# Antibody swaps against a Piscinibacter copper-binding protein

The target, a copper-binding protein from Piscinibacter: MKRRLLLQSLGTAVAATAMSAGMAEPLPSDPLRGEIVKIDPERGTVELQHEPIPYLRLPGKRTVFRYHHPTVVLRVKAGDRVIFRADRFDGALVVTGPMIPLPR

The starting antibody Fv, numbered sequentially along each chain: VH: EVQLVQSGAEVKKPGESLKISCKGSGYNFTYSYIGWVRQMPGKGLEWMGIISVRLGITRYSPSFQGQVTISADKSISTAYLQWSSLKASDTAMYYCARLNPYTAAYDFWGQGTLVTVSS VL: DIVMTQSPDSLAVSLGERATINCKSSQSLDEIYGLPHVLAWYQQKPGQPPKLLIYWASKRASGVPDRFSGSGSGTDFTLTISSLQAEDVAVYYCQQIGPDGSTFGQGTKVEIK

Co-folded model of the target and the binder:
């Protein structure tokens, strides 16, 4: 991220030398936007209304993701707009980083 | 009633392998998170790592990464802590504990498994 | 790794008096834009497994007597036993719990003076 795109931001002069085959699609390490529909702590799942995620083959819709630790959802609730990251492990869709509430 | 029952005490020699167990009952073990904690004789508690049983995802303390293996068998509601080659410094009490899915605190603990490694 | 440091290492308190145990984390547990962390307190009596007393810094676990209370935020946390009873002789541990790992404090032994 850092380097390559990320973004930080700002050293994107290097991005022109990146693989020219690259499309402007999100990568597994890129932040995604969504809104929390429901959290099920018993099953360790969060349902998100999210933007399209091509690398997971998900259109912009409601999708149930799993999380690996209860603290991932500790500071968020249904109705929150969030930034999150997700990937697929053994066929399961998993939130892979913190869920960060967006400013209102 | 939630219970975690650990396997019995072990007396081993350096270089031997060992796999100790923690069997959960009274709740849905598949959706649980099981942590392991070491306590060397006369010393404090040391967090070793955790497994998300449903996902099979593990996290280890840096001090224990590569030193032990945490695993689980959902079909028999059992988590495991395993060494491929024990050292005398592995002599300790080992606890398993359930991380509560709502509070994210360790609310139920096994009785402990004493592992003694001596030449 | 987040280091949890307790003080004092041991504490002698008369029956019925207040015992106070402090725990300090090497970084804030309240970070909004990072990984969230839980602060918990445990009691361990000789020959027994640890028992959860407090979670979320101040919430008592089920069945824990009212004389146990927790407070604090950020990097500074306190466990208070308002009126020490004989059965409260134990070692007390704080713990930070996060999605990438956890650490305990070194423990505080509480004895009757």
């Amino acid at each position: 991220m850092k380097r390559r795109l990320l973004l930080q931001s700002l050293g994107t002069a290097v991005a022109a030398t990146a693989m020219s085959a690259g499309m402007a699609e999100p990568l597994p390490s890129d932040p995604l936007r969504g809104e929390i529909v429901k959290i099920d702590p018993e099953r360790g799942t969060v349902e998100l209304q999210h933007e399209p995620i091509p690398y997971l083959r998900l259109p912009g819709k409601r999708t149930v993701f799993r999380y690996h630790h209860p603290t991932v959802v500790l500071r968020v609730k249904a109705g929150d707009r969030v930034i999150f990251r997700a990937d697929r492990f053994d066929g399961a869709l998993v939130v892979t980083g913190p869920m960060i509430p967006l400013p209102r | 009633e939630v219970q975690l029952v650990q396997s019995g005490a072990e007396v081993k020699k350096p270089g031997e392998s060992l796999k100790i167990s923690c069997k959960g009952s009274g709740y849905n073990f598949t959706y649980s998170y099981i942590g392991w904690v070491r306590q060397m004789p006369g010393k404090g508690l040391e967090w070793m790592g955790i497994i998300s049983v449903r996902l099979g995802i593990t996290r280890y303390s840096p001090s224990f990464q590569g030193q032990v293996t945490i695993s689980a068998d959902k079909s028999i509601s059992t988590a495991y802590l395993q060494w491929s080659s024990l050292k005398a410094s592995d002599t300790a009490m080992y606890y398993c504990a359930r991380l509560n899915p709502y509070t994210a605190a360790y609310d139920f603990w096994g009785q402990g498994t004493l592992v003694t490694v001596s030449s | 790794d987040i280091v949890m440091t307790q003080s004092p290492d041991s504490l002698a308190v008369s029956l019925g008096e207040r015992a106070t145990i402090n725990c300090k984390s090497s970084q804030s547990l309240d970070e909004i834009y990072g990984l969230p962390h839980v602060l918990a307190w445990y009691q361990q009596k000789p020959g027994q497994p640890p028992k959860l007393l407090i979670y979320w810094a101040s919430k008592r676990a089920s069945g824990v007597p009212d004389r146990f209370s927790g407070s604090g935020s950020g990097t500074d946390f306190t466990l208070t036993i308002s009126s020490l009873q004989a059965e409260d002789v134990a070692v007390y541990y704080c713990q930070q719990i996060g999605p990438d790992g956890s650490t305990f404090g070194q423990g505080t032994k509480v004895e009757i003076k």

All structures and binding changes here are computed predictions, unconfirmed by measurement.

## Trial 1

Q: Would you expect heavy-chain Y33Q, in CDR-H1, to loosen the starting design's hold on the target?

A: No, the predicted hold is about unchanged, and Y33 stays. Tyrosine rests against target H68, H69 and P70, which glutamine only grazes. New contacts with target P41, E42 and R43 may compensate.

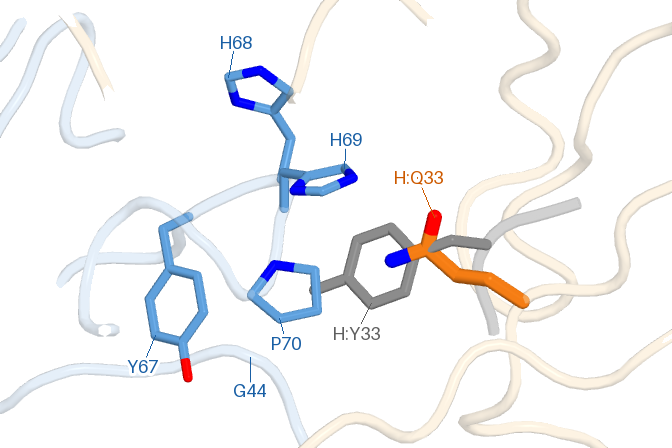
Heavy-chain Y33Q near target H68, H69 and P70, with the old side chain gray, the new one orange and target residues blue. The close-ups each come from a single predicted structure, whose polar contacts are dashed; the text goes by what most predictions agree on, which may be fewer bonds.

## Trial 2

Q: Evaluate how heavy-chain S52N, in CDR-H2, affects the binder compared with the best design so far.

A: It is predicted to bind better and is kept. Serine simply lies against target H68, whereas asparagine's longer amide side chain hydrogen-bonds to the backbone of target Y67 and H68, which may help.

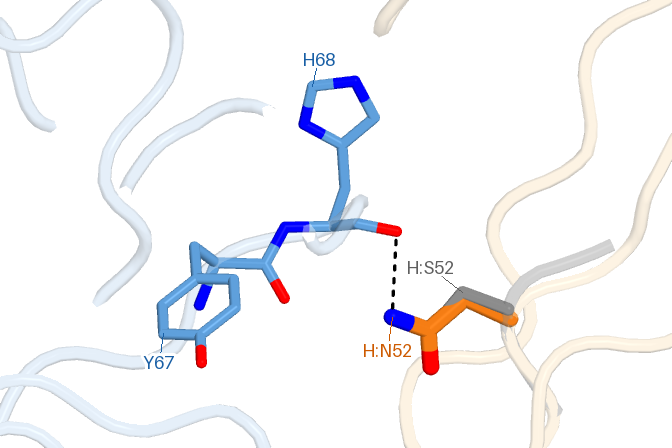
Heavy-chain S52N beside target Y67 and H68.

## Trial 3

Q: True or false: light-chain P36A, in CDR-L1, gives weaker predicted binding than the best design so far.

A: False; it is modelled to bind more tightly and carries forward. Proline touches target T71, L74 and R75, but alanine touches only R75, and light-chain W56 leaves target L74. These losses don't explain the gain, though removing proline's rigid ring might relax the loop.

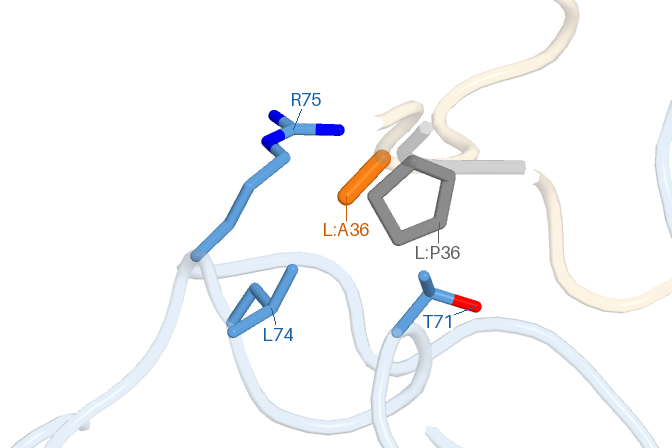
Light-chain P36A with target T71, L74 and R75.

## Trial 4

Q: Does heavy-chain Y31R, in CDR-H1, compromise binding relative to the best design so far?

A: Yes, predicted binding weakens, so Y31 stays. Tyrosine lies against target R43. Arginine also reaches target E42, but brings its positive charge close to R43. Repulsion may outweigh the added contacts, including heavy-chain Y102's new hydrogen bond to target E42.

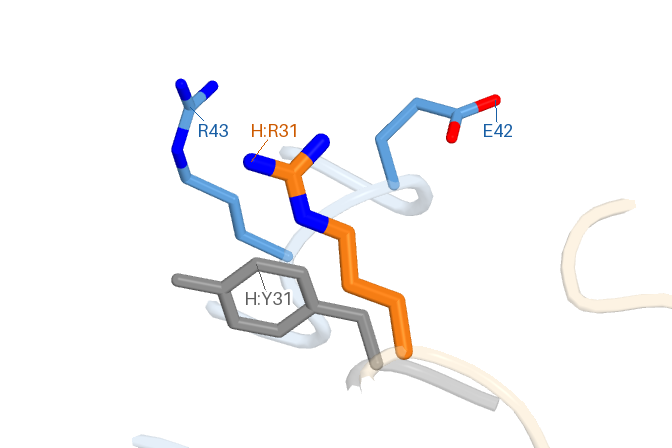
Heavy-chain Y31R beside target E42 and R43.

## Trial 5

Q: Which better describes heavy-chain A104G, in CDR-H3: a stronger binder than the best design so far, or a weaker one?

A: A weaker one, by prediction, and it is dropped. Alanine's methyl group sits against target P70, which glycine hardly reaches, and heavy-chain I57 loses target H68. Even this small nonpolar contact seems useful, and glycine may also loosen the loop.

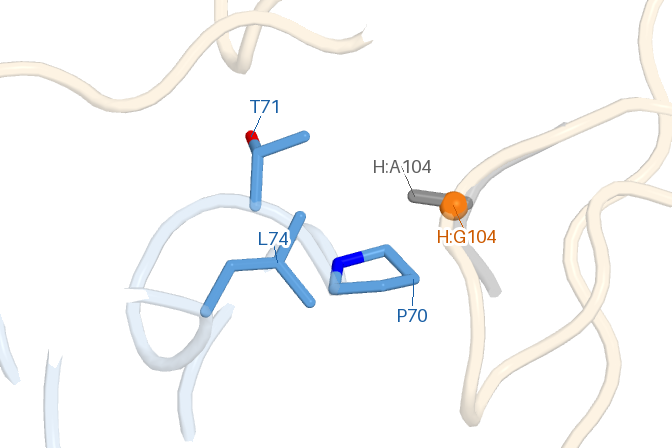
Heavy-chain A104G near target P70, T71 and L74.

## Trial 6

Q: Would you expect light-chain L35Q, in CDR-L1, to loosen the hold of the best design so far?

A: No, the computed hold is much the same, and L35 remains. Both side chains lie against target P98, suggesting that this spot accepts a polar residue of similar size.

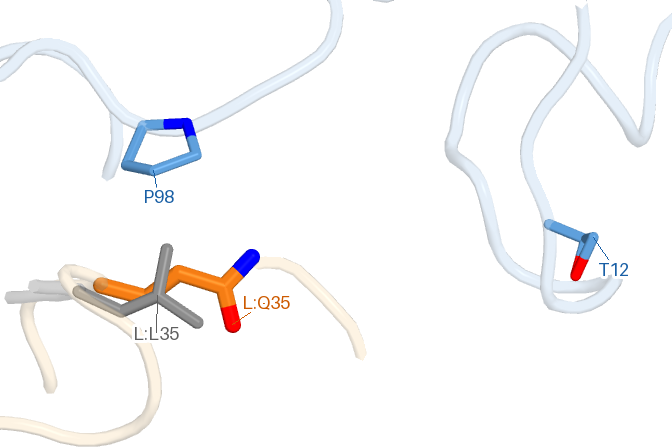
Light-chain L35Q with target T12 and P98.

## Trial 7

Q: Evaluate light-chain Y33V, in CDR-L1, against the best design so far.

A: It probably matches that design in predicted binding and is not adopted. Tyrosine has no consistent target contact and valine only brushes target P98, so this position seems to contribute little.

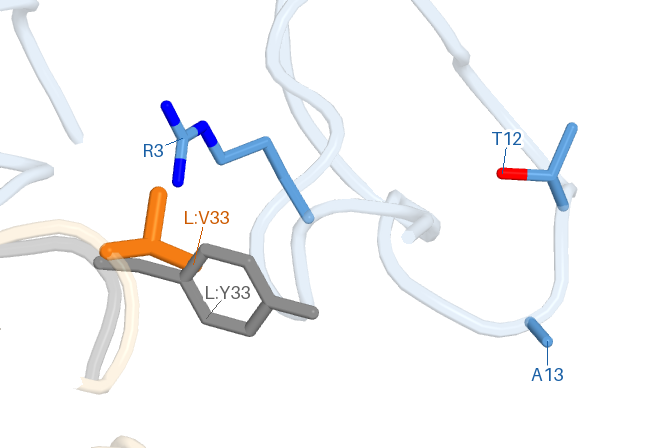
Light-chain Y33V with target R3, T12 and A13.

## Trial 8

Q: True or false: heavy-chain L99F, in CDR-H3, gives weaker predicted binding than the best design so far.

A: True; it is predicted to fare far worse and is discarded. Leucine fits against target H69 and P70. The variant has no reliable modelled placement, so its contacts are unknown, but the larger, rigid ring may not fit.

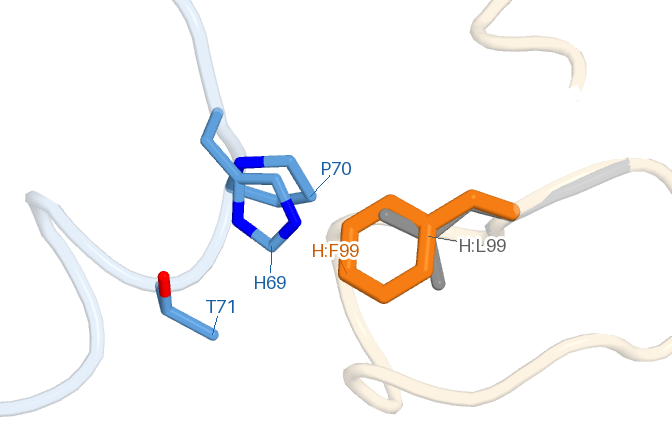
Heavy-chain L99F laid onto the earlier design's pose, with target H69, P70 and T71.

## Trial 9

Q: Does heavy-chain Y31E, in CDR-H1, compromise binding relative to the best design so far?

A: Yes, the predicted loss is large, and tyrosine stays. The binder shifts, and glutamate leaves target R43 for a salt bridge with target R88 and a hydrogen bond to target G91's backbone. Heavy-chain A104 loses target P70, and light-chain L35 loses target P98. With either charge faring worse, a neutral ring seems better suited here.

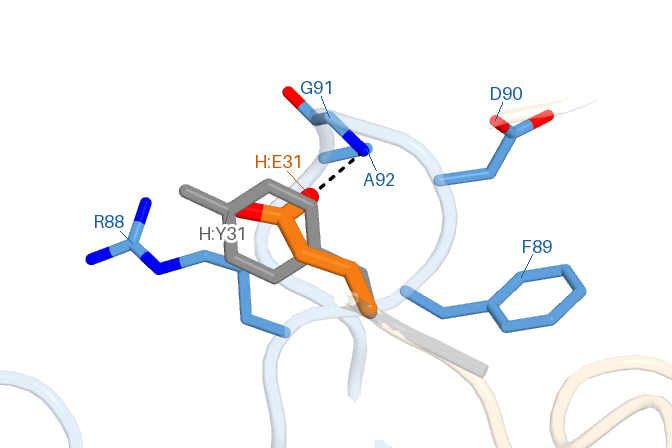
Heavy-chain Y31E near target R88 and G91, with the old binder laid onto the new pose.

## Trial 10

Q: Is heavy-chain R54K, in CDR-H2, a stronger or a weaker binder than the best design so far?

A: A stronger one, as computed, and it joins S52N and P36A. Both residues put positive charge near target R66, but lysine also nestles against it. Heavy-chain Y102 gains contact and a hydrogen bond with target E42. The benefit likely comes from fit, since the like charges remain close.

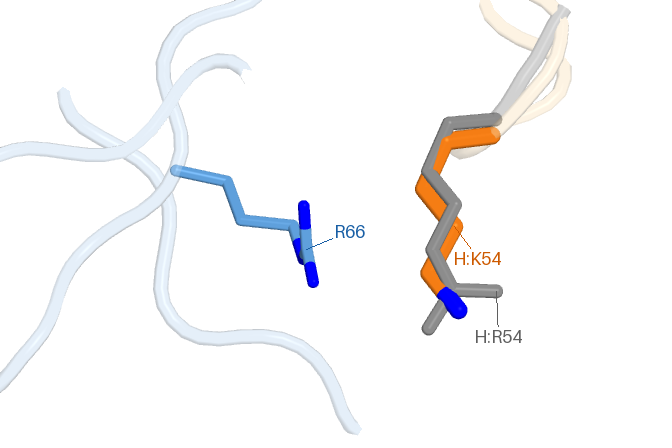
Heavy-chain R54K beside target R66.

## Trial 11

Q: Would you expect the reversion heavy-chain N52S to loosen the hold of the best design so far?

A: No, the modelled hold is about equal, and N52 stays. Serine still touches target H68 but loses the hydrogen bonds to the backbone of target Y67 and H68. Heavy-chain Y33 gains contact with target H68, and light-chain W56 with target L74, perhaps compensating. Asparagine's earlier advantage thus seems to depend on its surroundings.

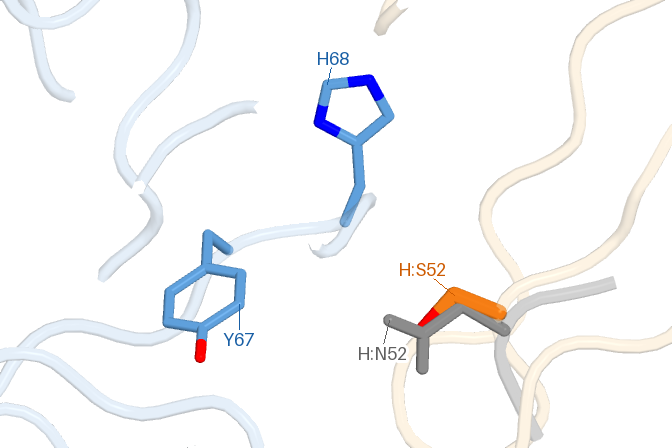
Heavy-chain N52S beside target Y67 and H68.

## Trial 12

Q: Evaluate light-chain P99H, in CDR-L3, against the best design so far.

A: Predicted binding is probably a match, so proline remains. Histidine keeps the hydrogen bond from this position's backbone to target H68, adds one to target T71, and lies against target H68 and H69. The extra contacts bring no evident benefit.

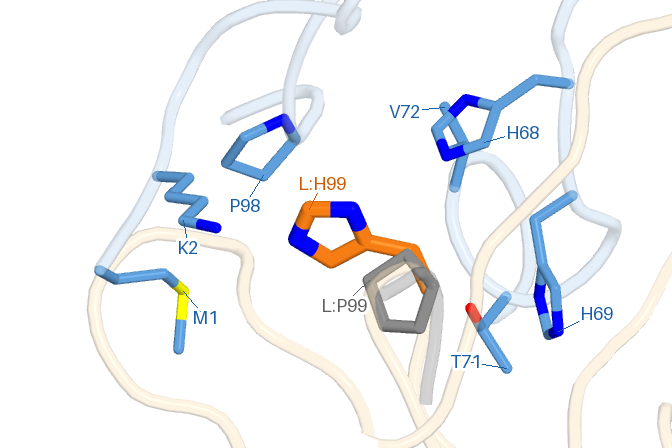
Light-chain P99H with target H68, H69 and T71.

## Trial 13

Q: True or false: heavy-chain L55D, in CDR-H2, gives weaker predicted binding than the best design so far.

A: True; predicted binding is much weaker, and leucine stays. Leucine fits against target R66, H68 and V94, while aspartate offers only a hydrogen bond to H68. Heavy-chain Y102 also loses target E42. A short, charged group seems a poor substitute for snug nonpolar contact.

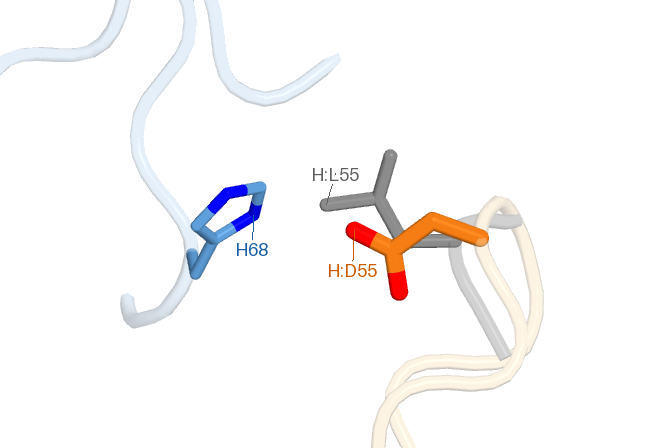
Heavy-chain L55D near target H68, with the old binder laid onto the new pose.

## Trial 14

Q: Does heavy-chain L55W, in CDR-H2, compromise binding relative to the best design so far?

A: Yes, severely in the prediction, and it is set aside. Tryptophan keeps target R66 and H68 but misses V94. The binder shifts, heavy-chain K54 leaves target R66, and heavy-chain Y102 loses its hydrogen bond to target E42. This site appears to need leucine's size as well as its nonpolar character.

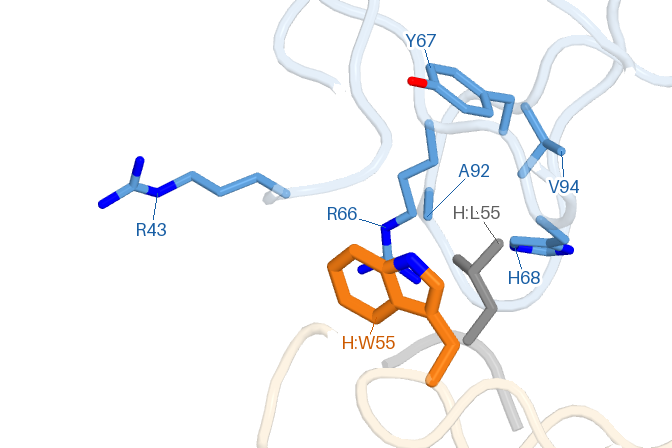
Heavy-chain L55W with target R66, H68 and V94.

## Trial 15

Q: Is heavy-chain N52D, in CDR-H2, a stronger or a weaker binder than the best design so far?

A: It is predicted to be weaker, so N52 stays. Aspartate trades asparagine's contacts with target Y67 and H68 for a salt bridge with target R66. Light-chain P99 also loses its hydrogen bond to target H68. Serine and asparagine are neutral and both touch H68, so the charge may pull this region out of place.

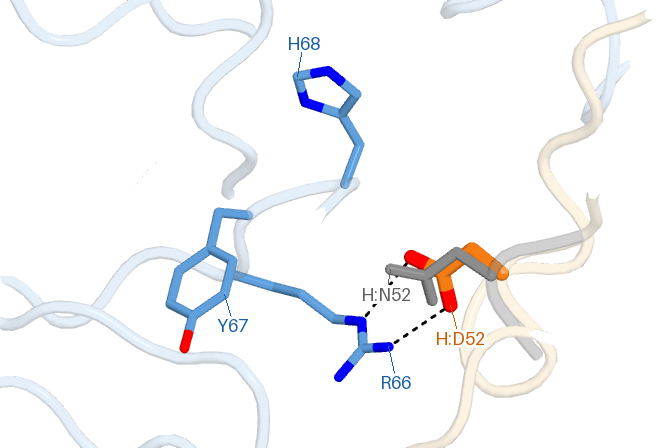
Heavy-chain N52D near target R66, Y67 and H68, with the old binder laid onto the new pose.

## Trial 16

Q: Would you expect heavy-chain L99V, in CDR-H3, to loosen the hold of the best design so far?

A: No, the predicted hold is similar, and L99 remains. Valine only skims target H69 and P70, where leucine fits closely. Heavy-chain A104 loses target P70, while heavy-chain Y33 gains target H68. Given the phenylalanine result, this site seems to tolerate shrinking better than added bulk.

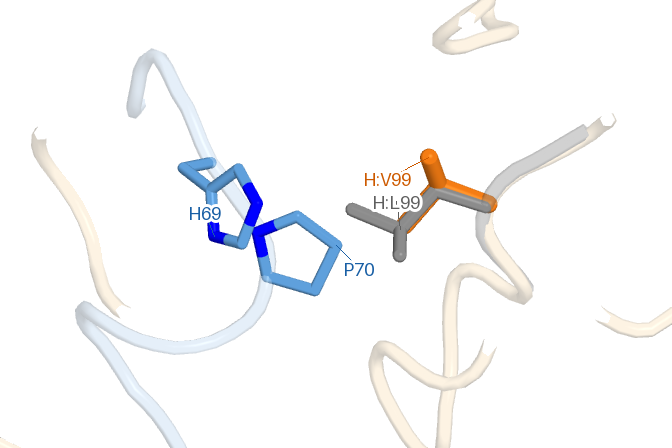
Heavy-chain L99V near target H69 and P70, with the old binder laid onto the new pose.

## What this target wants

The overall best carries heavy-chain S52N and R54K with light-chain P36A. It has a confidently modelled interface and is predicted to bind far better than the start: VH: EVQLVQSGAEVKKPGESLKISCKGSGYNFTYSYIGWVRQMPGKGLEWMGIINVKLGITRYSPSFQGQVTISADKSISTAYLQWSSLKASDTAMYYCARLNPYTAAYDFWGQGTLVTVSS VL: DIVMTQSPDSLAVSLGERATINCKSSQSLDEIYGLAHVLAWYQQKPGQPPKLLIYWASKRASGVPDRFSGSGSGTDFTLTISSLQAEDVAVYYCQQIGPDGSTFGQGTKVEIK

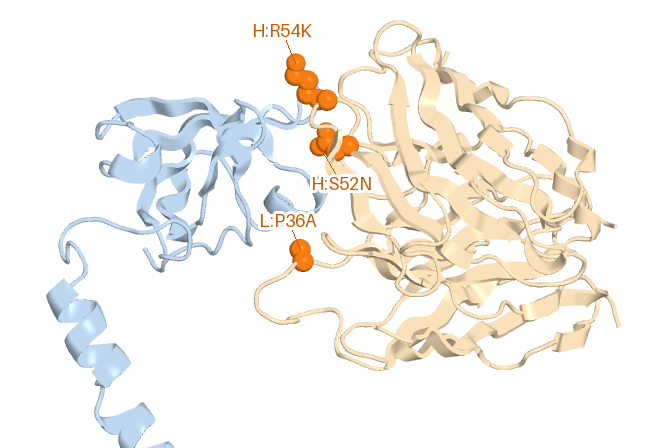
The whole final complex, with the target pale blue, the binder pale orange and side chains that differ from the start as orange spheres.

The modelled interface centres on target R66 to P70. Here the predictions favor leucine at heavy-chain 55, against target R66, H68 and V94, and a neutral polar residue at heavy-chain 52, either asparagine or, in the final setting, serine. Lysine is preferred to arginine at heavy-chain 54. Against target P70, they favor leucine or valine at heavy-chain 99 and alanine at heavy-chain 104.

On the flanks, they favor tyrosine at heavy-chain 31 against target R43, and alanine over proline at light-chain 36 beside target R75. Heavy-chain Y102 hydrogen-bonds to target E42, though it was never swapped. Heavy-chain 33 and light-chain 33, 35 and 99 each tolerate the one alternative tried.

The predictions disfavor large rings at heavy-chain 55 and 99, glycine at heavy-chain 104, and the charged swaps tried at heavy-chain 31, 52 and 55. Even a new salt bridge accompanies weaker predicted binding when established contacts are lost.